# Design review: a nanobody against a Flavobacterium ArsR regulator

The starting design is a nanobody (VHH) whose three binding loops sit against the helices and terminal loops of an ArsR family transcriptional regulator from Flavobacterium, possibly a single domain of it. All structures and shifts in binding here are computed, not measured. Numbering is sequential along each chain.

Target: MLTESRVDILKIIHKNSKITIRELSENIGLSLSAIDKNLLFLKDLGILKRMKGANGGYWVIHFKLP

Starting binder: QVQLVESGGGLVQAGGSLRLSCGASGTAVSIFLAGWYRQASGKQRELVASITLFDETNYADSVKGRFTISRDNAKNTVYLQMNSLKPEDTAVYYCKALVVRGRTLVDYWGQGTQVTVSS

A model of the two together, with the target as the first chain:
């Protein structure tokens, strides 16, 4: 299910794919732990992927329409 | 069980307007992506309009400027406003949506709603 928080996360990432977990927490008003749980859900669903490693990564949102 | 239910079709005079709705039924479901397709008798089904979760839209050339797709996430509903209708817009209109159901993404088609535009 895409809760309001999960939709907000996706919309913010869409505008800024390099946003950090701390910045998401600040923007949405959820704890770091809550942000992590929502990101895990979106990644497990296959909508969201983290690219590149420790030098700074970015998020990719996967979707297709025919 | 998830169903996509179209409504708003009917008979209308050329130059008129119709508003189609597509609602996703069921608990704990969310529309991620959606589109409207149409199929005229004897023709292939074609994409008319699509919309992303981010309100980014795309339209077939034949409907640009006349049709508007929109969505209401709180209601799990997608709309197609059809203005300046022409006889060639006559078709069965289908909603297609990529829906988050539980922990999976699933494509659903509606059963369709007939739009008939008379001259």
């Amino acid at each position: 299910m895409l809760t309001e928080s999960r939709v907000d996360i996706l919309k913010i990432i869409h505008k800024n794919s390099k946003i950090t977990i701390r910045e998401l927490s600040e923007n949405i008003g959820l704890s770091l732990s809550a942000i992590d749980k929502n990101l895990l859900f979106l990644k497990d669903l296959g909508i969201l992927k983290r690219m590149k490693g420790a030098n700074g990564g970015y998020w990719v949102i996967h979707f297709k329409l025919p | 069980q998830v169903q996509l239910v179209e409504s708003g079709g009917g008979l209308v005079q050329a130059g008129g307007s119709l508003r189609l709705s597509c609602g996703a039924s069921g608990t704990a479901v969310s529309i991620f992506l959606a589109g409207w397709y149409r199929q005229a008798s004897g023709k292939q089904r074609e994409l008319v309009a699509s919309i992303t979760l981010f309100d980014e839209t795309n339209y077939a050339d034949s409907v640009k400027g006349r049709f508007t797709i929109s969505r209401d996430n709180a209601k799990n509903t997608v709309y197609l406003q059809m203005n300046s209708l022409k006889p060639e817009d006559t078709a069965v209109y289908y909603c297609k949506a990529l829906v988050v159901r539980g922990r999976t993404l699933v494509d659903y088609w509606g059963q369709g709603t007939q739009v008939t535009v008379s001259s």

In CDR1, Ser30 hydrogen-bonds to the backbone of target Leu2, while Phe32 and Leu33 lie around target Phe63. In CDR2, Phe54 rests among target Leu10, Lys11, His14, Ile61 and Phe63. In CDR3, Val100 covers target Met1, Leu2 and Leu45, and Arg103 forms a salt bridge with target Asp44. Each design is built on and compared with the baseline, the best design so far.

## Contacts across the three loops

Carrying Leu33Pro, Ile51Val and Phe54Tyr, the binder is predicted to attach far less firmly. Leu33 lay along target Phe63 to Leu65, Phe54 occupied the patch around target Leu10, and Ile51 had no steady contact. No reliable pose emerges, so the cause stays open.

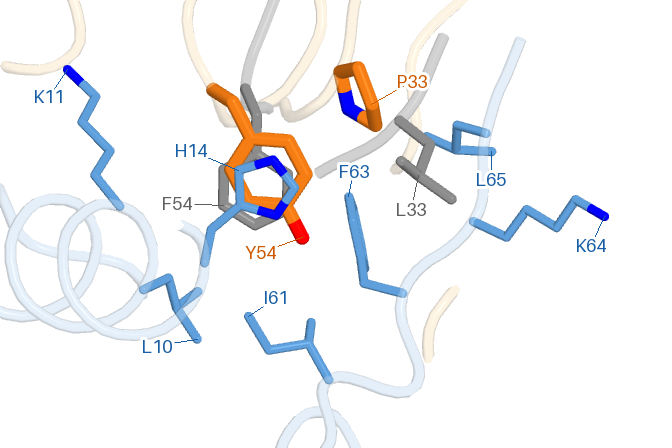
Phe54Tyr and Leu33Pro, old side chains gray and new ones orange, with target residues including Leu10, His14 and Phe63 in blue. Each close-up shows one of several predicted models, with close polar atoms joined by dashes; a bond that most other predictions lack is treated as absent in the text.

The Glu56Asn variant is predicted to bind less strongly. Glu56 hydrogen-bonds to target His14, which asparagine only grazes. The shorter, neutral side chain seems a poorer partner for the histidine.

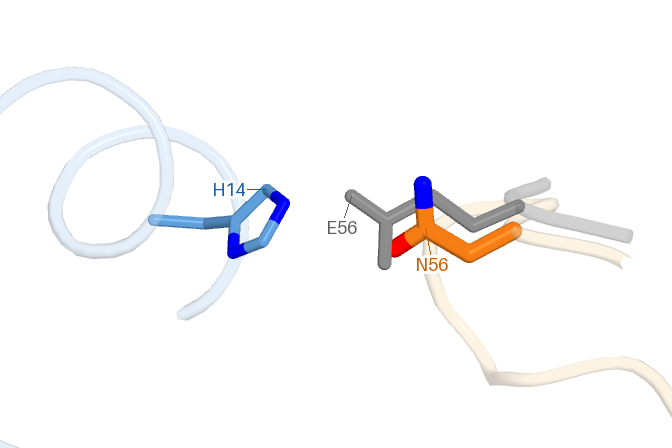
Glu56Asn beside target His14.

Under Ser30Pro and Leu98Lys, predicted affinity goes down. Proline lacks serine's hydroxyl and loses the hydrogen bond to target Leu2, while either residue at 98 only brushes target Lys64. Position 30 is the likelier cause, though it is not isolated.

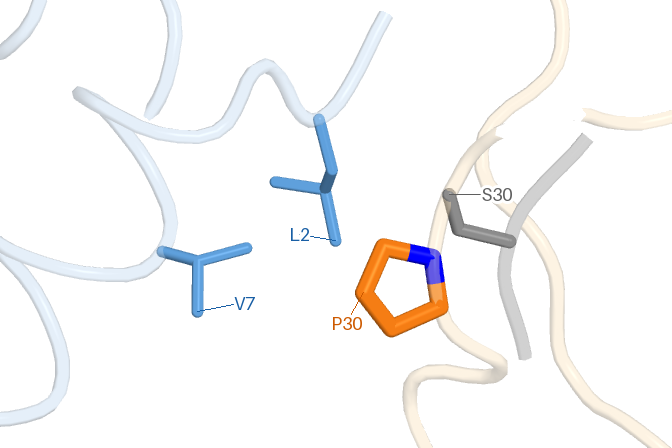
Ser30Pro with target Leu2 and Val7, the old binder laid onto the new pose.

The computed effect of Ile51Ser and Arg103Asn on binding, judged against the baseline, is a reduction. Position 51 stays out of contact. Asn103 gives up the salt bridge to target Asp44 and most of the contact with target Phe41, suggesting that arginine's charge and reach are useful.

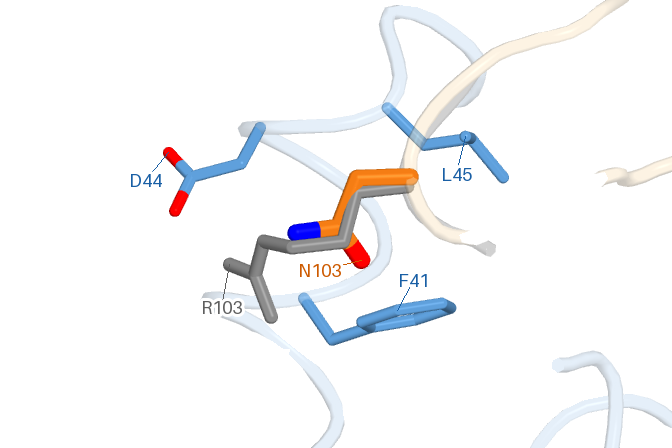
Arg103Asn with target Phe41, Asp44 and Leu45.

Versus the baseline, the Val100Tyr variant is modelled as the weaker binder. Tyrosine trades target Leu2 for Phe41. Meanwhile, binder Arg103 leaves that phenylalanine and Gly102 loses its backbone hydrogen bond with target Met1, so the large ring may be displacing its neighbours.

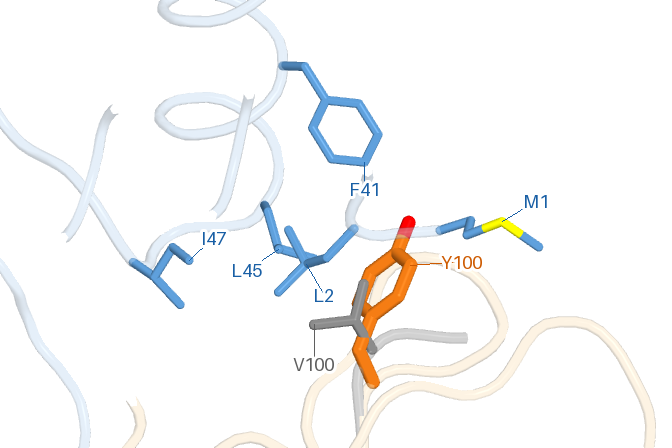
Val100Tyr among target Met1, Leu2, Phe41 and Leu45.

## The target's tail and the Leu10 patch

Carrying Leu33Asp, the binder is expected to attach more firmly. Leucine only lay against the target's tail, whereas aspartate hydrogen-bonds to the backbone of target Lys64 and still touches Leu65. An acceptor apparently suits this exposed backbone. Binder Lys96 shifts from target Pro66 to Leu65, and binder Leu98 settles against target Lys64. This design becomes the baseline.

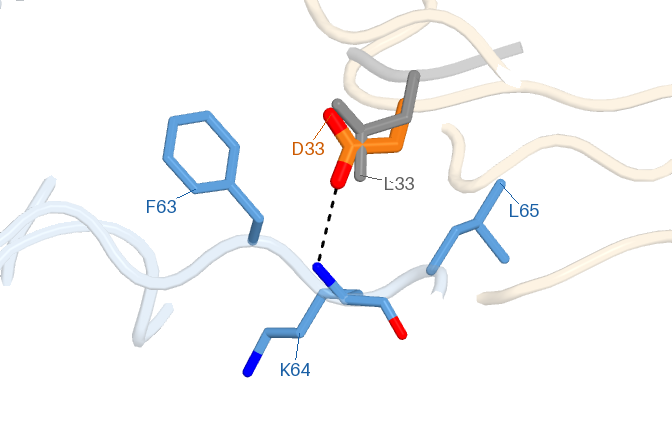
Leu33Asp along target Phe63, Lys64 and Leu65.

The variant with Ala28Gly and Leu53Ile is predicted to bind less strongly. Position 28 still only skims target Met1, and Ile53 gains contact with target Val7. However, CDR3 loses the Gly102 bond to target Met1 and the Arg103 contact with target Phe41. Glycine may loosen CDR1, but neither change is isolated.

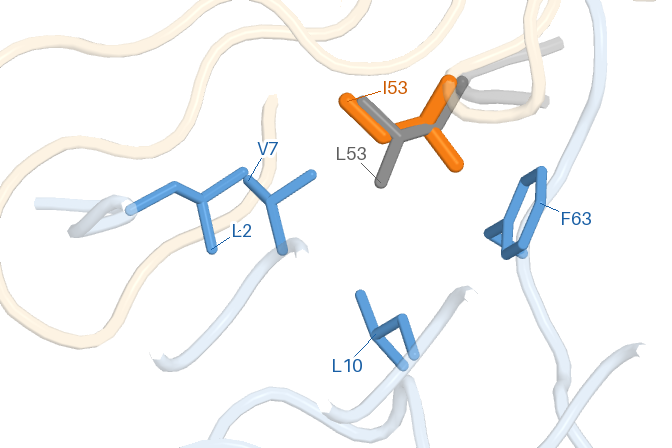
Leu53Ile near target Leu2, Val7, Leu10 and Phe63.

Under Ala28Val, Ser30Ala and Phe54Tyr, modelled affinity drops sharply. The binder cannot be placed with confidence. Alanine removes the hydroxyl beside target Leu2 and tyrosine adds one at a largely hydrophobic patch, so either could contribute.

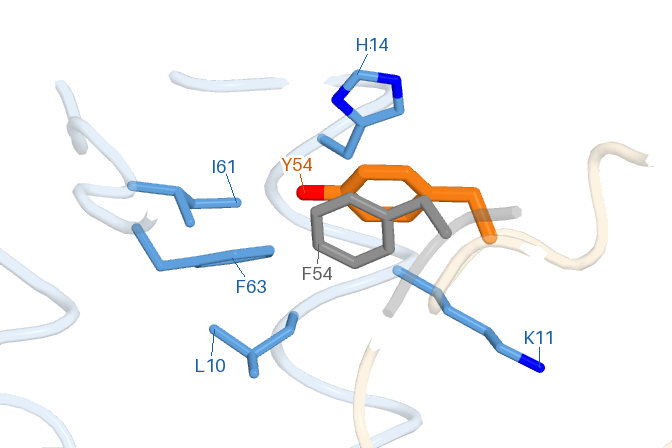
Phe54Tyr with target Leu10, Lys11, His14, Ile61 and Phe63.

The predicted effect of Phe32Tyr and Phe54Leu on binding is an improvement. Tyr32 keeps the ring's contacts and adds a hydrogen bond to the backbone of target His62. Leu54 holds the same patch as phenylalanine except for target Ile61, and binder Leu53 closes onto target Leu2 and Val7. The same Gly102 and Arg103 contacts lapse again, so they appear dispensable. Both changes carry forward, with the credit undivided.

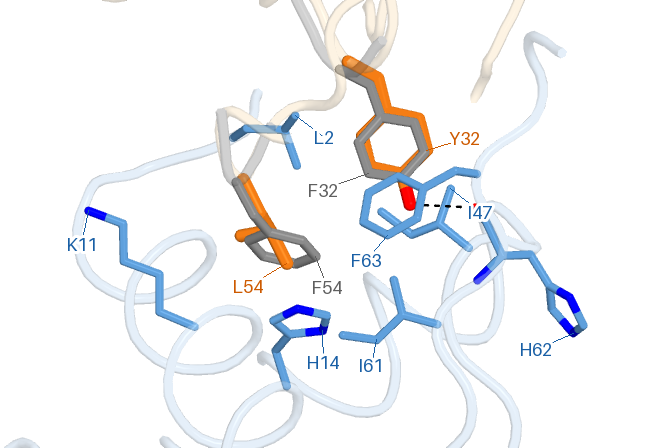
Phe32Tyr and Phe54Leu with target residues including His14, Ile47, His62 and Phe63.

Against this baseline, the Leu105Trp variant is expected to be a much weaker binder. Leu105 now rests on target Lys64, and tryptophan yields no dependable pose. The indole may be too bulky for that space.

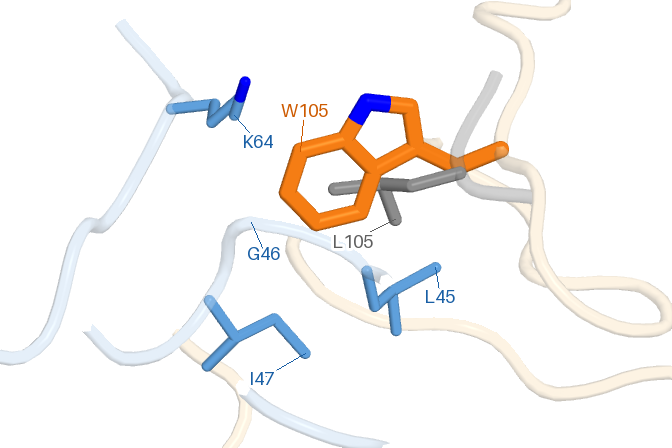
Leu105Trp near target Leu45, Gly46, Ile47 and Lys64.

Carrying Ser30Ile, Leu53Tyr and Leu54Ile, the binder is predicted to attach far less firmly. The changes remove the serine that bonds to target Leu2 and reshape the side chains facing target Val7 and Leu10. Without a trustworthy pose, contacts cannot say which matters most.

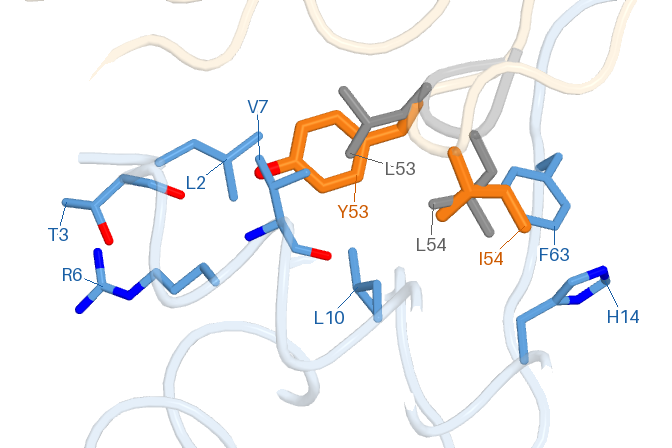
Leu54Ile and Leu53Tyr near target Val7, Leu10, His14 and Phe63.

The variant with Ile31Leu, Leu53Ile and Val106Asn is expected to bind more strongly. Position 31 still only grazes target Leu2, Ile53 keeps target Val7 but loses Leu2, and position 106 stays out of contact, which explains little. New contacts of Ala28 with target Met1 and Tyr32 with target Lys64 hint that CDR1 sits better. All three changes enter the baseline, although Leu53Ile also appeared in a design that fared worse.

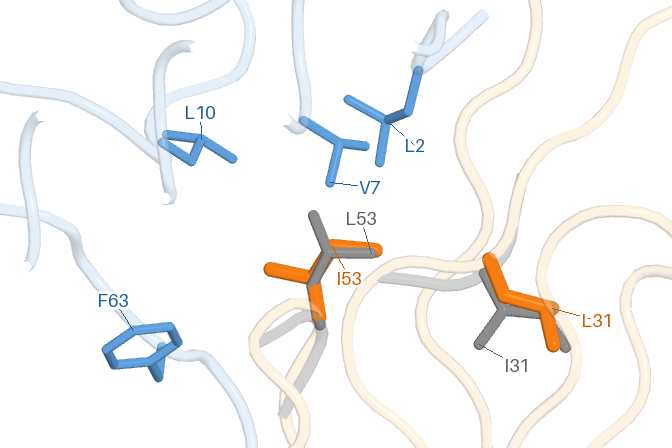
Leu53Ile and Ile31Leu with target Leu2, Val7, Leu10 and Phe63.

Under Leu54Tyr, computed affinity falls steeply. Leucine fits among target Leu10, Lys11, His14 and Phe63, while tyrosine leaves the pose uncertain. Since phenylalanine was accommodated earlier, the hydroxyl's added length or polarity is the likely problem, perhaps in both earlier Tyr54 designs too.

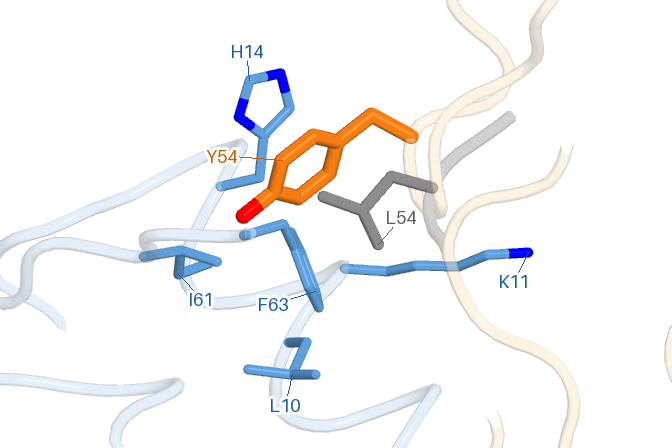
Leu54Tyr among target Leu10, Lys11, His14, Ile61 and Phe63.

## Around target Phe63 and the chain ends

The modelled effect of Tyr32Asn, Ser50Pro and Thr52Ser on binding is a large reduction. Asn32 retains only target Leu2, losing the ring's broad packing and the bond to target His62. Pro50 loses the hydrogen bond that Ser50 now makes to the backbone of target Pro66, while Ser52 still meets target Phe63. Positions 32 and 50 look the likelier causes.

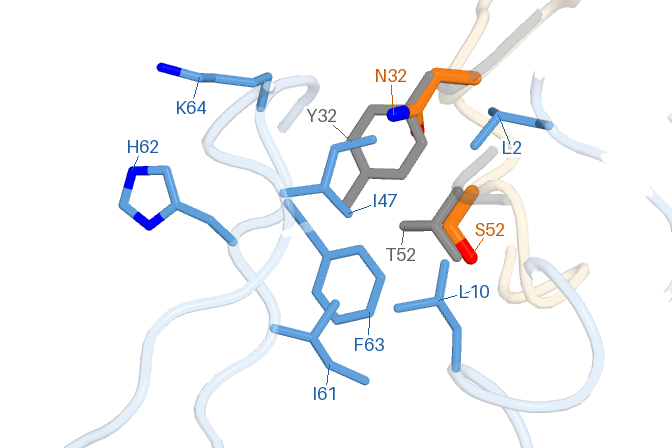
Tyr32Asn and Thr52Ser near target Leu2, Ile47, His62 and Phe63.

Versus the baseline, the variant with Gly35Phe, Ser50Tyr and Leu105Phe is predicted to be the weaker binder by far. The original residues lie by target Leu65, Pro66 and Lys64, respectively. Three added rings could crowd this tail, but there is no reliable pose to confirm it.

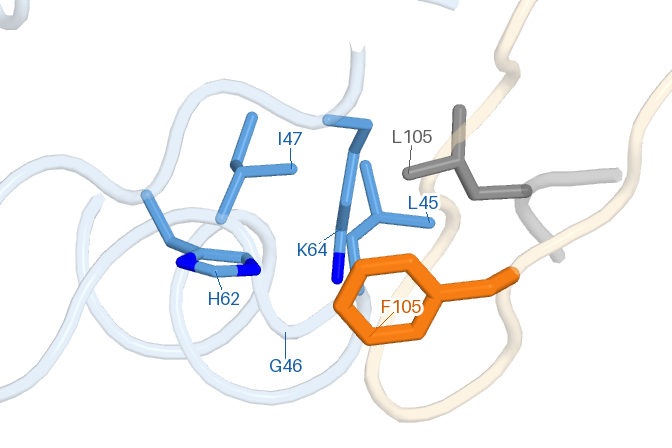
Leu105Phe near target Leu45, Ile47 and Lys64, the variant laid onto the earlier design's pose.

Carrying Ser30Met, the binder is expected to attach much less firmly. Methionine still touches target Leu2 but makes no hydrogen bond to its backbone, and both it and Ala28 lose target Met1. This single change points to a need for a small, hydrogen-bonding side chain.

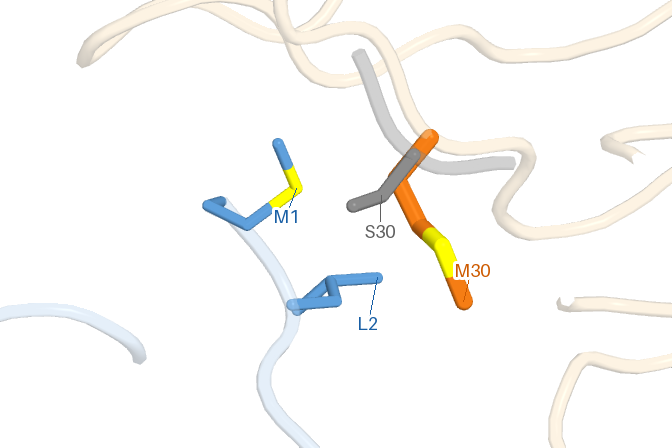
Ser30Met beside target Met1 and Leu2.

The variant with Leu31Pro and Thr52Val is computed to bind far less strongly. Both positions keep their contacts, and binder Ile53 moves from target Val7 to Phe63, which hardly explains so large a drop. Proline may strain CDR1, or threonine's hydroxyl may support CDR2.

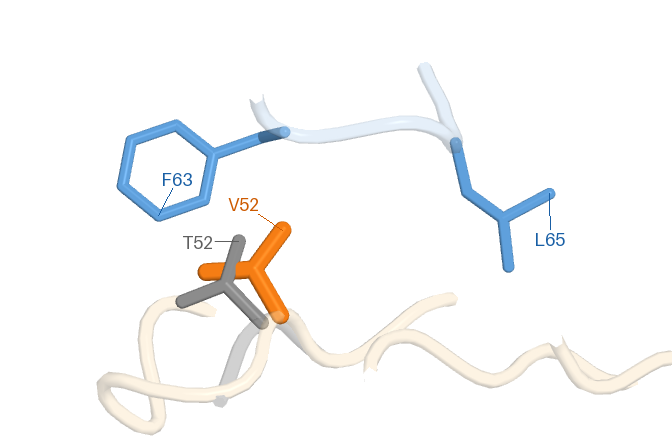
Thr52Val beside target Phe63 and Leu65.

Under Leu54Lys, predicted affinity goes down sharply. No convincing pose remains. Lysine would put a positive charge where leucine meets target Leu10 and Phe63, close to target Lys11, which is plausibly costly.

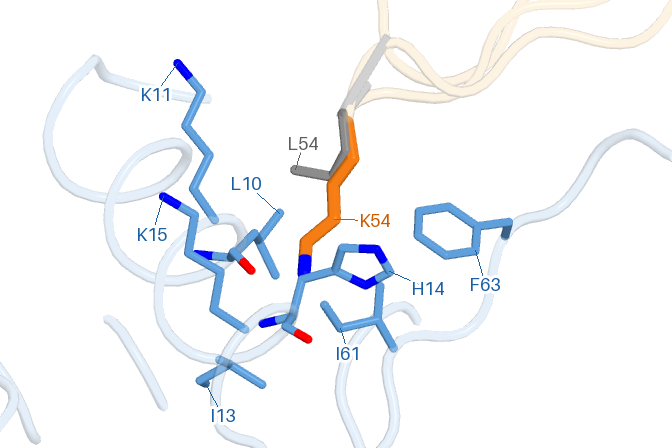
Leu54Lys near target Leu10, Lys11, His14 and Phe63, the variant laid onto the earlier design's pose.

The computed effect of Tyr32Phe and Asp55Gly on binding is a large reduction. The pose is unresolved, but phenylalanine lacks the hydroxyl for bonding to target His62. Earlier designs held a pose with Phe32, so Asp55Gly may contribute by loosening CDR2, even though Asp55 has no steady target contact.

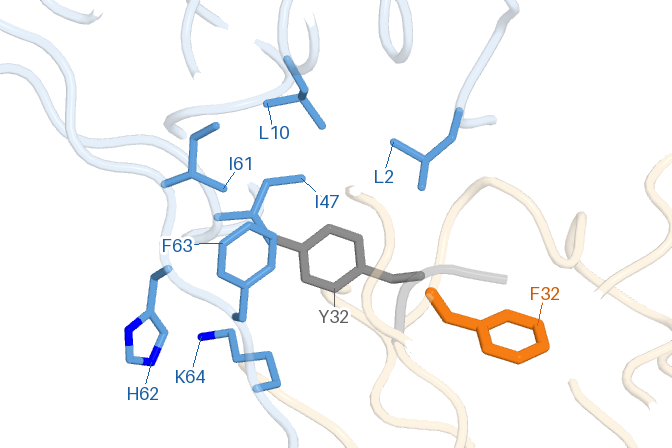
Tyr32Phe near target Leu2, Ile47, His62 and Phe63, the variant laid onto the earlier design's pose.

## The interface as a whole

The best design carries Ile31Leu, Phe32Tyr, Leu33Asp, Leu53Ile, Phe54Leu and Val106Asn. It is predicted to bind far better than the start, with a confidently modelled interface.

Best design: QVQLVESGGGLVQAGGSLRLSCGASGTAVSLYDAGWYRQASGKQRELVASITILDETNYADSVKGRFTISRDNAKNTVYLQMNSLKPEDTAVYYCKALVVRGRTLNDYWGQGTQVTVSS

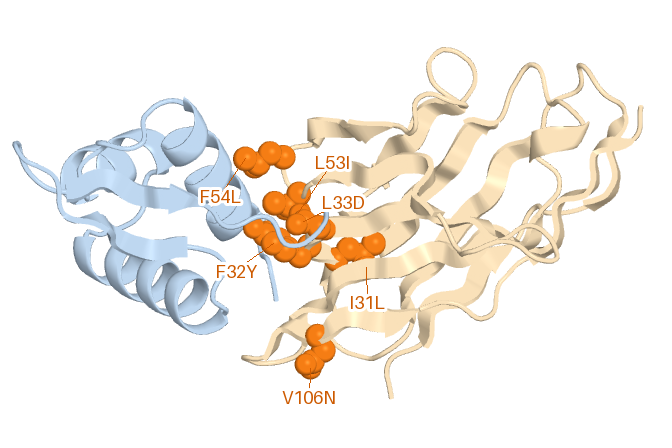
The whole final complex, target pale blue and binder pale orange, with side chains that differ from the start as orange spheres.

The predictions favor hydrogen bonds to the backbone of the target's terminal loops: binder Ser30 to Leu2, Tyr32 to His62, Asp33 to Lys64 and Ser50 to Pro66. Single changes support Ser30 and Asp33, as well as Glu56 opposite target His14. The evidence for Tyr32 and Ser50 comes from combined changes, as does that for Thr52 on target Phe63 and Arg103 on target Phe41.

For packing, the predictions favor moderate aliphatic side chains on the binder: Leu54 in the target's Leu10 patch, leucine or isoleucine at 53 by target Val7, Val100 by target Leu45, and Leu105 by target Lys64. They argue against tyrosine or lysine at 54, methionine at 30, and large aromatics at 100 and 105. Every design that adds a proline also fares worse, though always alongside other changes.